The target is a TonB C-terminal domain-containing protein from an Archangium species, possibly just one domain of it: MDRPGDVVLFQEGLMEKPRLLSGPIPRYTQEALQQRVEGTFIARCIITREGETEGCCVVKPLAQAEPAATRAQEEQRYQPAVWRHMDAVILSALYEQRYTPITWQGQPLDVDYTFTITLSRHRP

The starting binder is a 115-residue nanobody: QVQLQESGGGLVQAGGSLRLSCAVSGIIFSPLVLYWYRQAPGKQRELVAIIAPSGRTVYADSAKGRFTISRDNTKNTVYLQMDNLKPEDTAVYYCNAYRDGAQYWGQGTQVTVSS

Structure prediction before any mutation:
Amino acid sequence: MDRPGDVVLFQEGLMEKPRLLSGPIPRYTQEALQQRVEGTFIARCIITREGETEGCCVVKPLAQAEPAATRAQEEQRYQPAVWRHMDAVILSALYEQRYTPITWQGQPLDVDYTFTITLSRHRP
Amino acid sequence: QVQLQESGGGLVQAGGSLRLSCAVSGIIFSPLVLYWYRQAPGKQRELVAIIAPSGRTVYADSAKGRFTISRDNTKNTVYLQMDNLKPEDTAVYYCNAYRDGAQYWGQGTQVTVSS
């Protein structure tokens, strides 16, 4: 994914990790619970100097989290569209969230940041 | 009762345009994330576009540059403007509304693009 020239890659040790200030937390749909959707979603987004997210691209969707053999054994129950919809739910949530601006030497920057979001069925 | 009602589908020649509408009733509209999906015969349902409460949009690669999702919170309606239509866009188009784990589907509207 190409980035504007002013966007800086996040560098741990030089920059503090952003903290979530506001915005929705992705929640399972009922279909996602029934399909036993879980795993790790990874996306790269720009956190702007104003703390907004933009320019997200999905690096690892949830649909790749389940082993192929398990999906083949549950073929009549497996609905990959439900997994992909949860990917879309997470992505839309990222666009609605706001974060503490990332600073370098006291100056806020537009930063390319990797979001890792893990979903588990053990979350009541 | 929450209802999502799609409309605006039909038969159109390749290169033509259609505007789909999805009217939402029975739930507060403004905080919903709204989606268009489509499903062609024998294929899996696939994402077309997303519009978030903020108005931010996301498009599938197949839709970029040709389709535009929009919303009108005063009419509780989400739209899909489809331009430069191709036969491969032939499908039943569904809207979906999501908030905080709850979701609702419309019954779909048929779009058929002839060569």
């Amino acid at each position: 994914m190409d980035r504007p020239g002013d966007v800086v890659l996040f560098q741990e040790g030089l920059m503090e990790k952003p903290r979530l200030l506001s915005g929705p937390i992705p929640r399972y749909t009922q279909e996602a619970l029934q399909q036993r959707v879980e795993g790790t979603f990874i996306a790269r987004c720009i956190i702007t100097r104003e703390g907004e997210t933009e320019g997200c691209c999905v690096v690892k969707p949830l649909a790749q989290a389940e082993p192929a053999a398990t999906r083949a054994q549950e073929e009549q129950r497996y609905q990959p569209a439900v997994w992909r919809h949860m990917d879309a739910v997470i992505l839309s949530a990222l666009y609605e969230q706001r974060y503490t601006p990332i600073t370098w030497q006291g100056q806020p920057l537009d930063v390319d940041y990797t979001f890792t979001i893990t979903l588990s069925r053990h979350r009541p | 009762q929450v209802q999502l009602q799609e409309s605006g589908g039909g038969l159109v020649q390749a290169g033509g345009s259609l505007r789909l509408s999805c009217a939402v009733s029975g739930i507060i509209f403004s905080p919903l994330v709204l989606y268009w999906y489509r499903q062609a015969p024998g294929k899996q349902r696939e994402l077309v576009a997303i519009i978030a409460p903020s108005g931010r949009t996301v498009y599938a690669d197949s839709a970029k540059g040709r389709f535009t999702i929009s919303r009108d919170n005063t009419k509780n309606t989400v739209y899909l403007q489809m331009d430069n239509l191709k036969p491969e866009d032939t499908a039943v188009y569904y809207c979906n509304a999501y908030r905080d784990g709850a979701q609702y589907w419309g019954q779909g509207t048929q779009v058929t693009v002839s060569s």

Residues are numbered sequentially along each chain, not by an antibody scheme. All structures and changes in binding here are computed predictions rather than experimental observations.

The site centres on a helical surface of the target, from Pro80 to Glu96. The nanobody's CDR1 and framework meet it around His85 and Ala88, while CDR2 covers Tyr95 and Glu96 and reaches the strand carrying Glu52 and Thr53. CDR3 lies against the target's Arg27 to Glu31, where a loop runs into a helix. Each trial makes one swap in the baseline, the best design so far, and is compared with it.

## Trial 1: Gln103Tyr

Gln103Tyr, in CDR3, greatly reduces predicted binding. The glutamine rests against the target's Thr29 and hydrogen-bonds to Glu31 and His85, tying two parts of the site together. With tyrosine, the complex cannot be modelled reliably. A rigid, bulky ring probably cannot stand in for an amide that serves two polar partners.

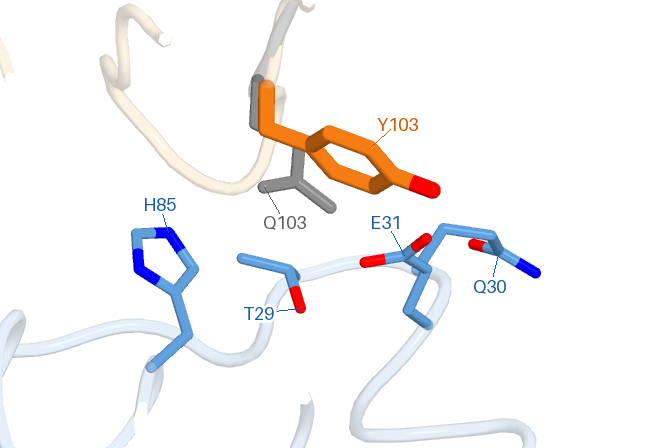
Gln103Tyr overlaid on the baseline pose, with the old side chain gray, the new one orange and the target's Thr29, Gln30, Glu31 and His85 blue. These views use one predicted model apiece and draw its polar contacts as dashes; the description keeps to bonds found in a majority of the models.

## Trial 2: Pro31Ile

With Pro31Ile in CDR1, predicted affinity is much lower. The proline has no consistent contact with the target, yet the variant's placement becomes uncertain. Contacts do not explain this, though proline's restricted backbone may help shape the loop.

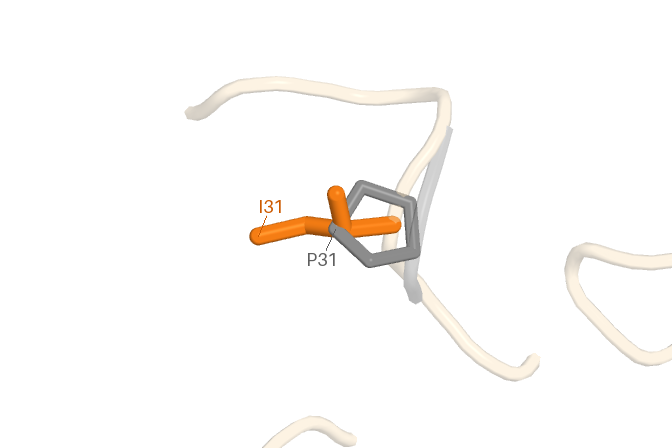
Pro31Ile, with no target residue near enough to draw.

## Trial 3: Gly101Arg

Gly101Arg sharply reduces predicted binding. This CDR3 glycine only grazes the target from Arg27 to Gln30, and the arginine variant finds no convincing way to dock. A long side chain may crowd that stretch, and it would add positive charge near Arg27.

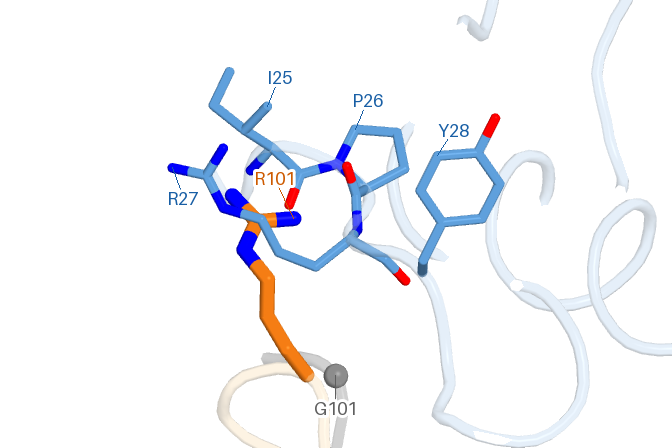
Gly101Arg overlaid on the baseline pose, beside the target's Ile25, Pro26, Arg27 and Tyr28.

## Trial 4: Asp100Gln

Predicted affinity is far lower with Asp100Gln. The CDR3 aspartate forms a salt bridge with the target's Arg27, and without it the binding mode is ill defined. Glutamine can hydrogen-bond but is neutral, so the lost charge is a likely cause.

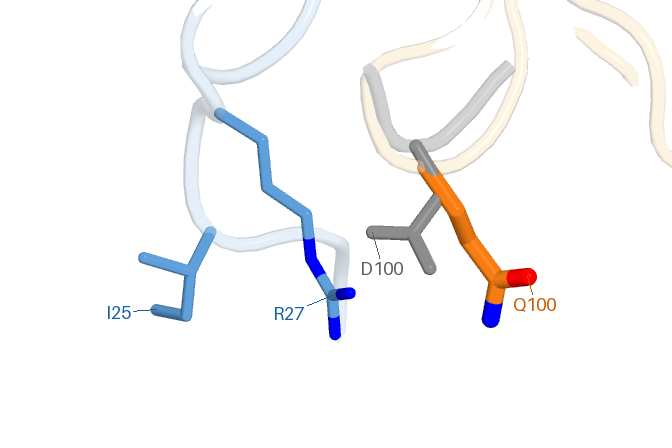
Asp100Gln near the target's Ile25 and Arg27.

## Trial 5: Asn96Ser

Asn96Ser, at the base of CDR3, reduces predicted binding. Both residues merely brush the target's His85, but the nanobody shifts and CDR2 loses contacts. Its Pro53 no longer packs against the target's Glu96, its Ser54 loses a backbone hydrogen bond to that glutamate, and its Arg56 stops packing against Tyr95. The asparagine may help set the binder's angle on the helix.

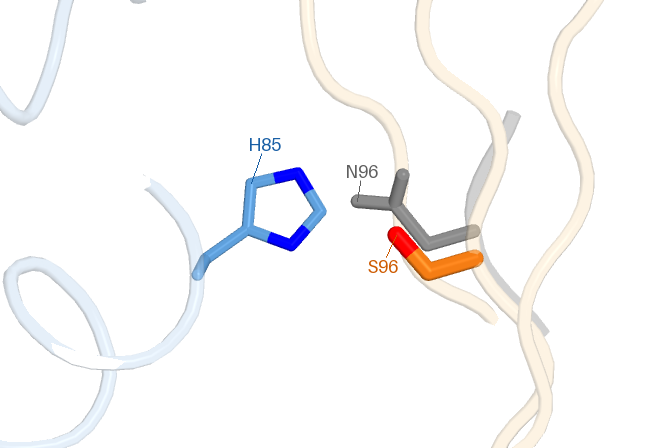
Asn96Ser beside the target's His85.

## Trial 6: Pro53Arg

Pro53Arg, in CDR2, gives much lower predicted affinity. The proline sits against the target's Glu96, where a positive charge might seem welcome, but no dependable complex emerges with arginine. The ring's compact fit or its restraint on the loop may be worth more.

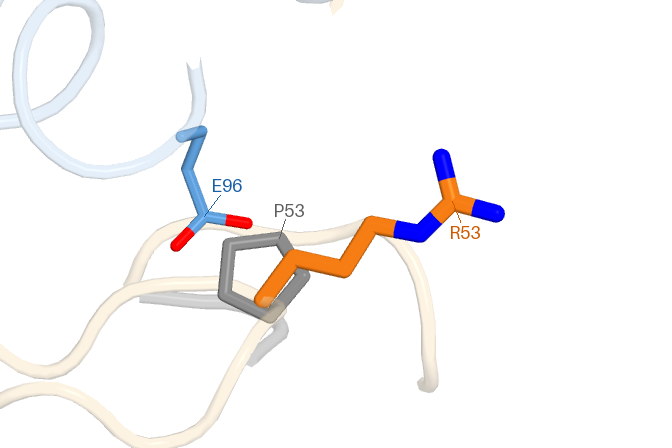
Pro53Arg overlaid on the baseline pose, next to the target's Glu96.

## Trial 7: Asp100Ala

Predicted binding is heavily reduced by Asp100Ala. The salt bridge to the target's Arg27 is again removed, and the docking is again uncertain. Since a small nonpolar residue fails as the longer polar glutamine does, the carboxylate looks like the important feature.

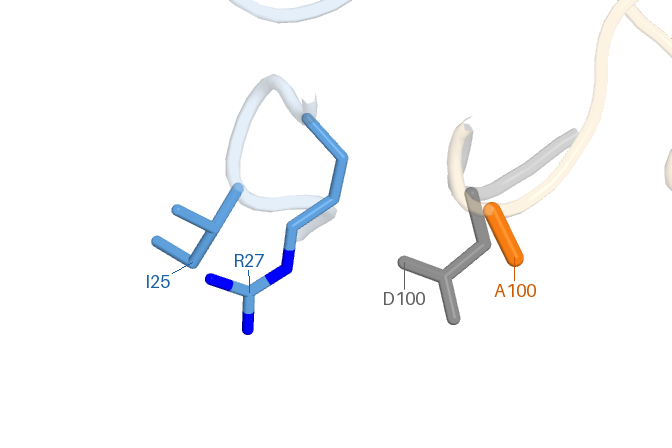
Asp100Ala overlaid on the baseline pose, with the target's Ile25 and Arg27.

## Trial 8: Pro53Lys

For Pro53Lys, predicted affinity is far lower. Lysine gives up proline's packing against the target's Glu96 and leaves no clear arrangement to inspect. As with arginine, a flexible cation seems a poor substitute for the ring.

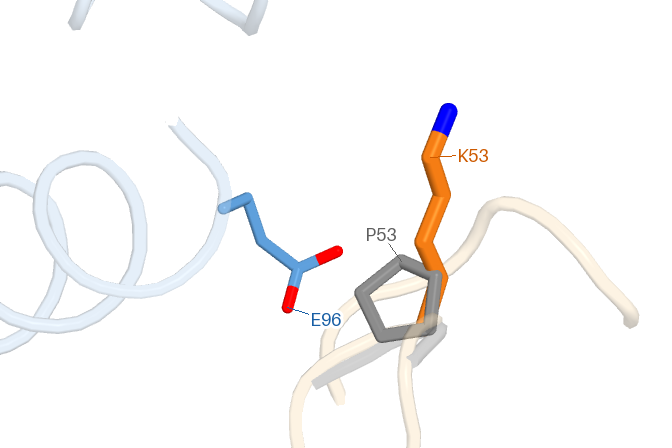
Pro53Lys overlaid on the baseline pose, by the target's Glu96.

## Trial 9: Ala102Val

Ala102Val greatly reduces predicted binding. This CDR3 alanine makes no lasting contact with the target, so no lost interaction accounts for the variant's uncertain placement. Valine's branching might distort the loop between the binder's Asp100 and Gln103.

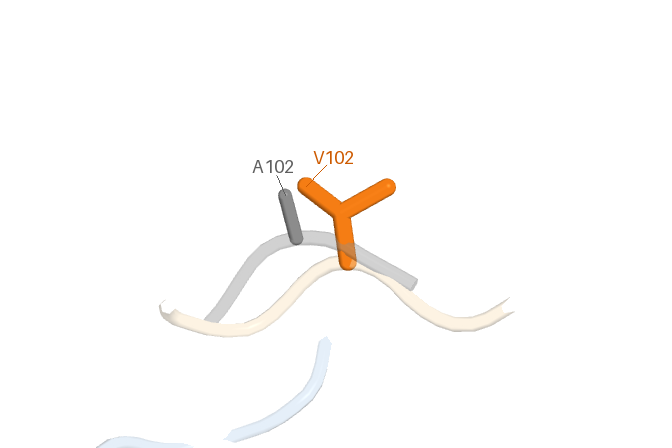
Ala102Val, with no target residue within drawing range.

## Trial 10: Tyr35Arg

With Tyr35Arg, predicted affinity is much lower. The CDR1 tyrosine lies against the target's His85 and Ala88, whereas the arginine variant has no settled position. A charged, flexible chain probably suits this helical patch less well than a flat ring.

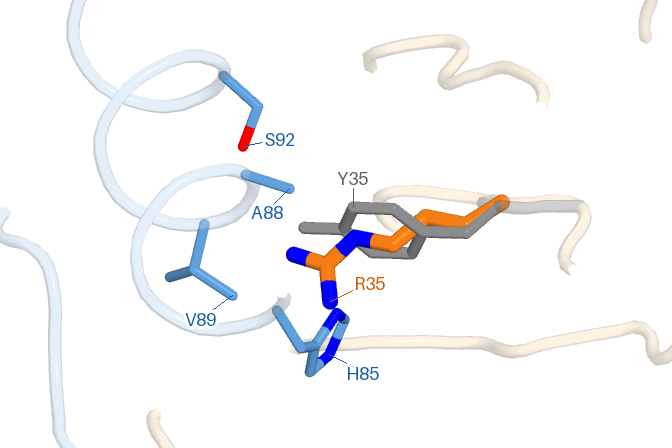
Tyr35Arg overlaid on the baseline pose, facing the target's His85, Ala88, Val89 and Ser92.

## Trial 11: Gly101Gln

Gly101Gln leaves predicted binding severely reduced. Glycine's light touch along the target's Arg27 to Gln30 gives way to a poorly determined complex. Glutamine is neutral, so charge repulsion cannot be the whole story at this position.

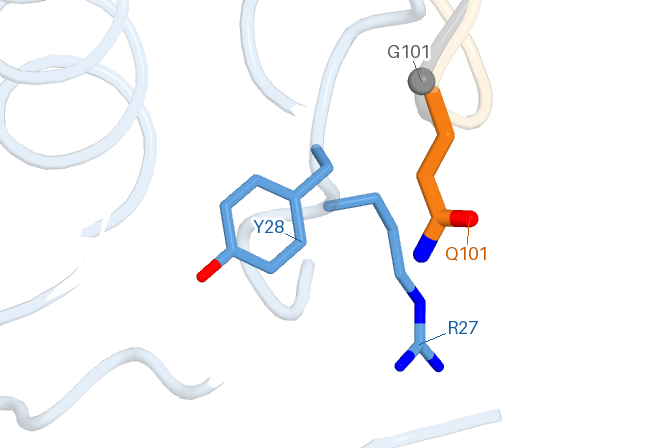
Gly101Gln overlaid on the baseline pose, near the target's Arg27 and Tyr28.

## Trial 12: Tyr35Asp

Predicted affinity is far lower for Tyr35Asp. The ring that covers the target's His85 and Ala88 is gone, and no reliable docking remains. Neither sign of charge works here, perhaps because burying a charge against this patch is costly.

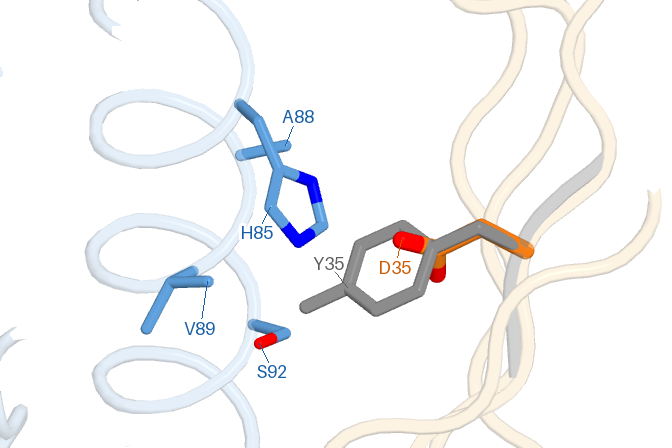
Tyr35Asp overlaid on the baseline pose, opposite the target's His85, Ala88, Val89 and Ser92.

## Trial 13: Gly101Leu

Gly101Leu strongly reduces predicted binding. Where glycine skims the target's Arg27 to Gln30, leucine leaves the binder without a well-defined seat. Charged, polar and hydrophobic replacements all fare badly, suggesting that space is tight or that the loop needs a backbone conformation glycine readily adopts.

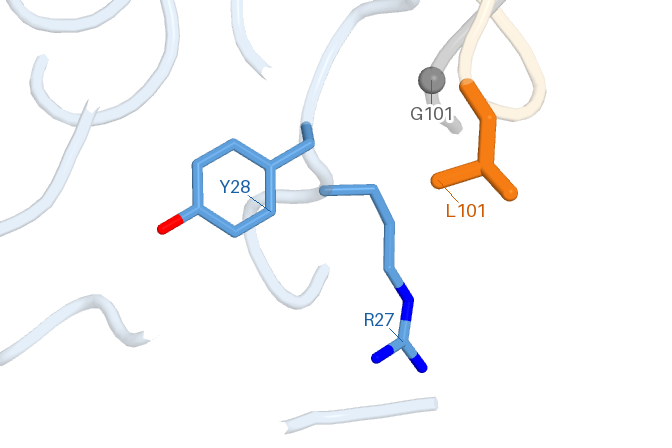
Gly101Leu overlaid on the baseline pose, alongside the target's Arg27 and Tyr28.

## Trial 14: Tyr35Ala

Tyr35Ala makes predicted affinity much lower. Trimming the side chain removes the ring from the target's His85 and Ala88, and the model can no longer place the binder with assurance. Alanine adds no charge, so losing the ring's surface appears damaging in itself.

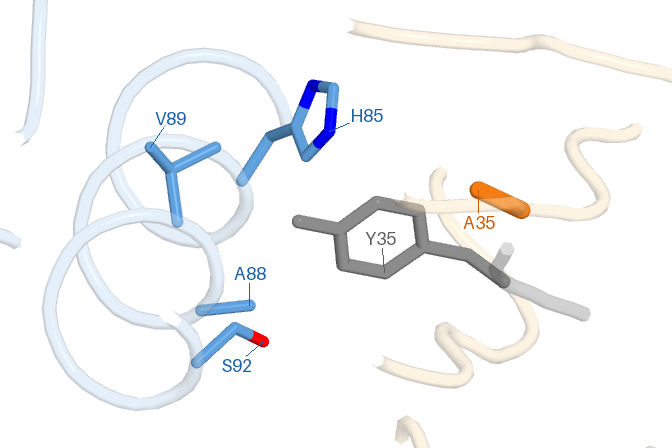
Tyr35Ala with the target's His85, Ala88, Val89 and Ser92.

## Trial 15: Ala52Gly

With Ala52Gly in CDR2, predicted binding is greatly improved. Alanine packs against the target's Glu96, while glycine hardly reaches it, so the contacts alone do not explain the gain. Removing the methyl group may ease crowding or let the loop settle more comfortably around the glutamate. The swap is carried into a new baseline.

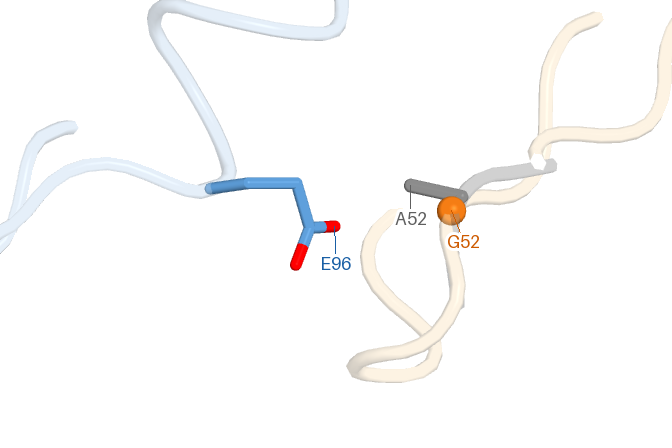
Ala52Gly next to the target's Glu96.

## Trial 16: Tyr35Phe

Predicted affinity is higher with Tyr35Phe. In the current baseline, tyrosine packs against the target's His85 and Ala88 and also hydrogen-bonds to Ser92. Phenylalanine gives up that bond, keeps the packing and extends it to Val89. Together with the arginine, aspartate and alanine results, this suggests that the patch rewards an aromatic ring and has little need of the hydroxyl. Phe35 joins Gly52 in the baseline.

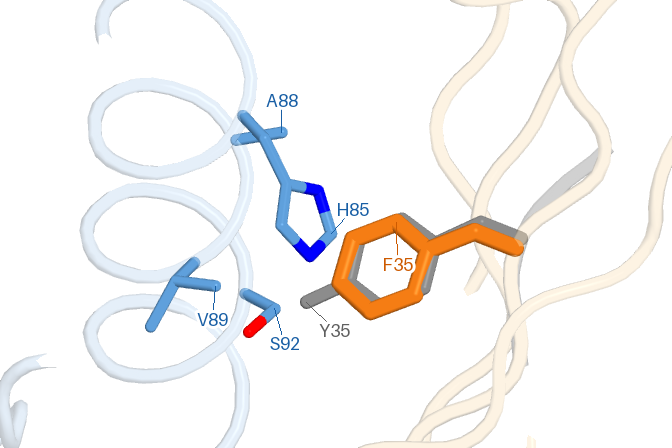
Tyr35Phe against the target's His85, Ala88, Val89 and Ser92.

## Trial 17: Ser54Arg

Ser54Arg leaves predicted binding essentially unchanged. The CDR2 serine makes side-chain and backbone hydrogen bonds to the target's Glu96. Arginine keeps the backbone bond, packs against Glu96, forms salt bridges with Glu52 and Glu96, and hydrogen-bonds to the backbone of Tyr95 and Glu96. It also comes close to the target's Arg98. That repulsion, and the cost of ordering a long side chain, may cancel the added contacts. The baseline keeps serine.

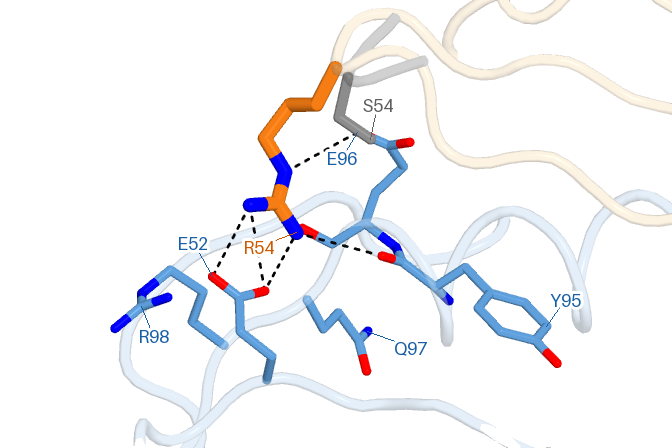
Ser54Arg among the target's Glu52, Tyr95, Glu96, Gln97 and Arg98.

## What the target wants

The best design is Tyr35Phe/Ala52Gly, with a confidently modelled interface and much higher predicted affinity than the start: QVQLQESGGGLVQAGGSLRLSCAVSGIIFSPLVLFWYRQAPGKQRELVAIIGPSGRTVYADSAKGRFTISRDNTKNTVYLQMDNLKPEDTAVYYCNAYRDGAQYWGQGTQVTVSS

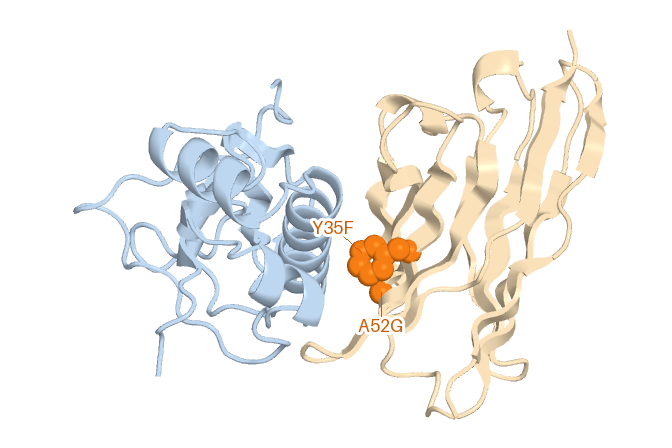
The whole final complex, with the target pale blue, the binder pale orange and the side chains changed from the start as orange spheres.

The predictions favor an aromatic ring at binder position 35, with phenylalanine the best tried, over the target's His85, Ala88 and Val89. Around the target's Glu96, they favor a compact CDR2 with Gly52 and Pro53, while serine and arginine serve about equally at 54. In CDR3, they favor Asp100's negative charge opposite the target's Arg27, glycine at 101, and Gln103's amide linking the target's Glu31 and His85.

Other binder positions support the modelled interface but remain untested. The framework's Tyr37, Gln44, Arg45 and Ile50 line the target from Pro80 to Ala88. Arg56 pairs with the target's Glu52, Val58 rests on its Tyr95, and the binder's Tyr98 spans Arg27, Thr29 and Val89.

The predictions argue against a charged or tiny residue at 35, a long cation at 53, a neutral residue at 100 and extra bulk at 101 to 103. They also favor keeping the binder's Pro31, Asn96 and Ala102, which contact the target little or not at all but may hold the loops in shape.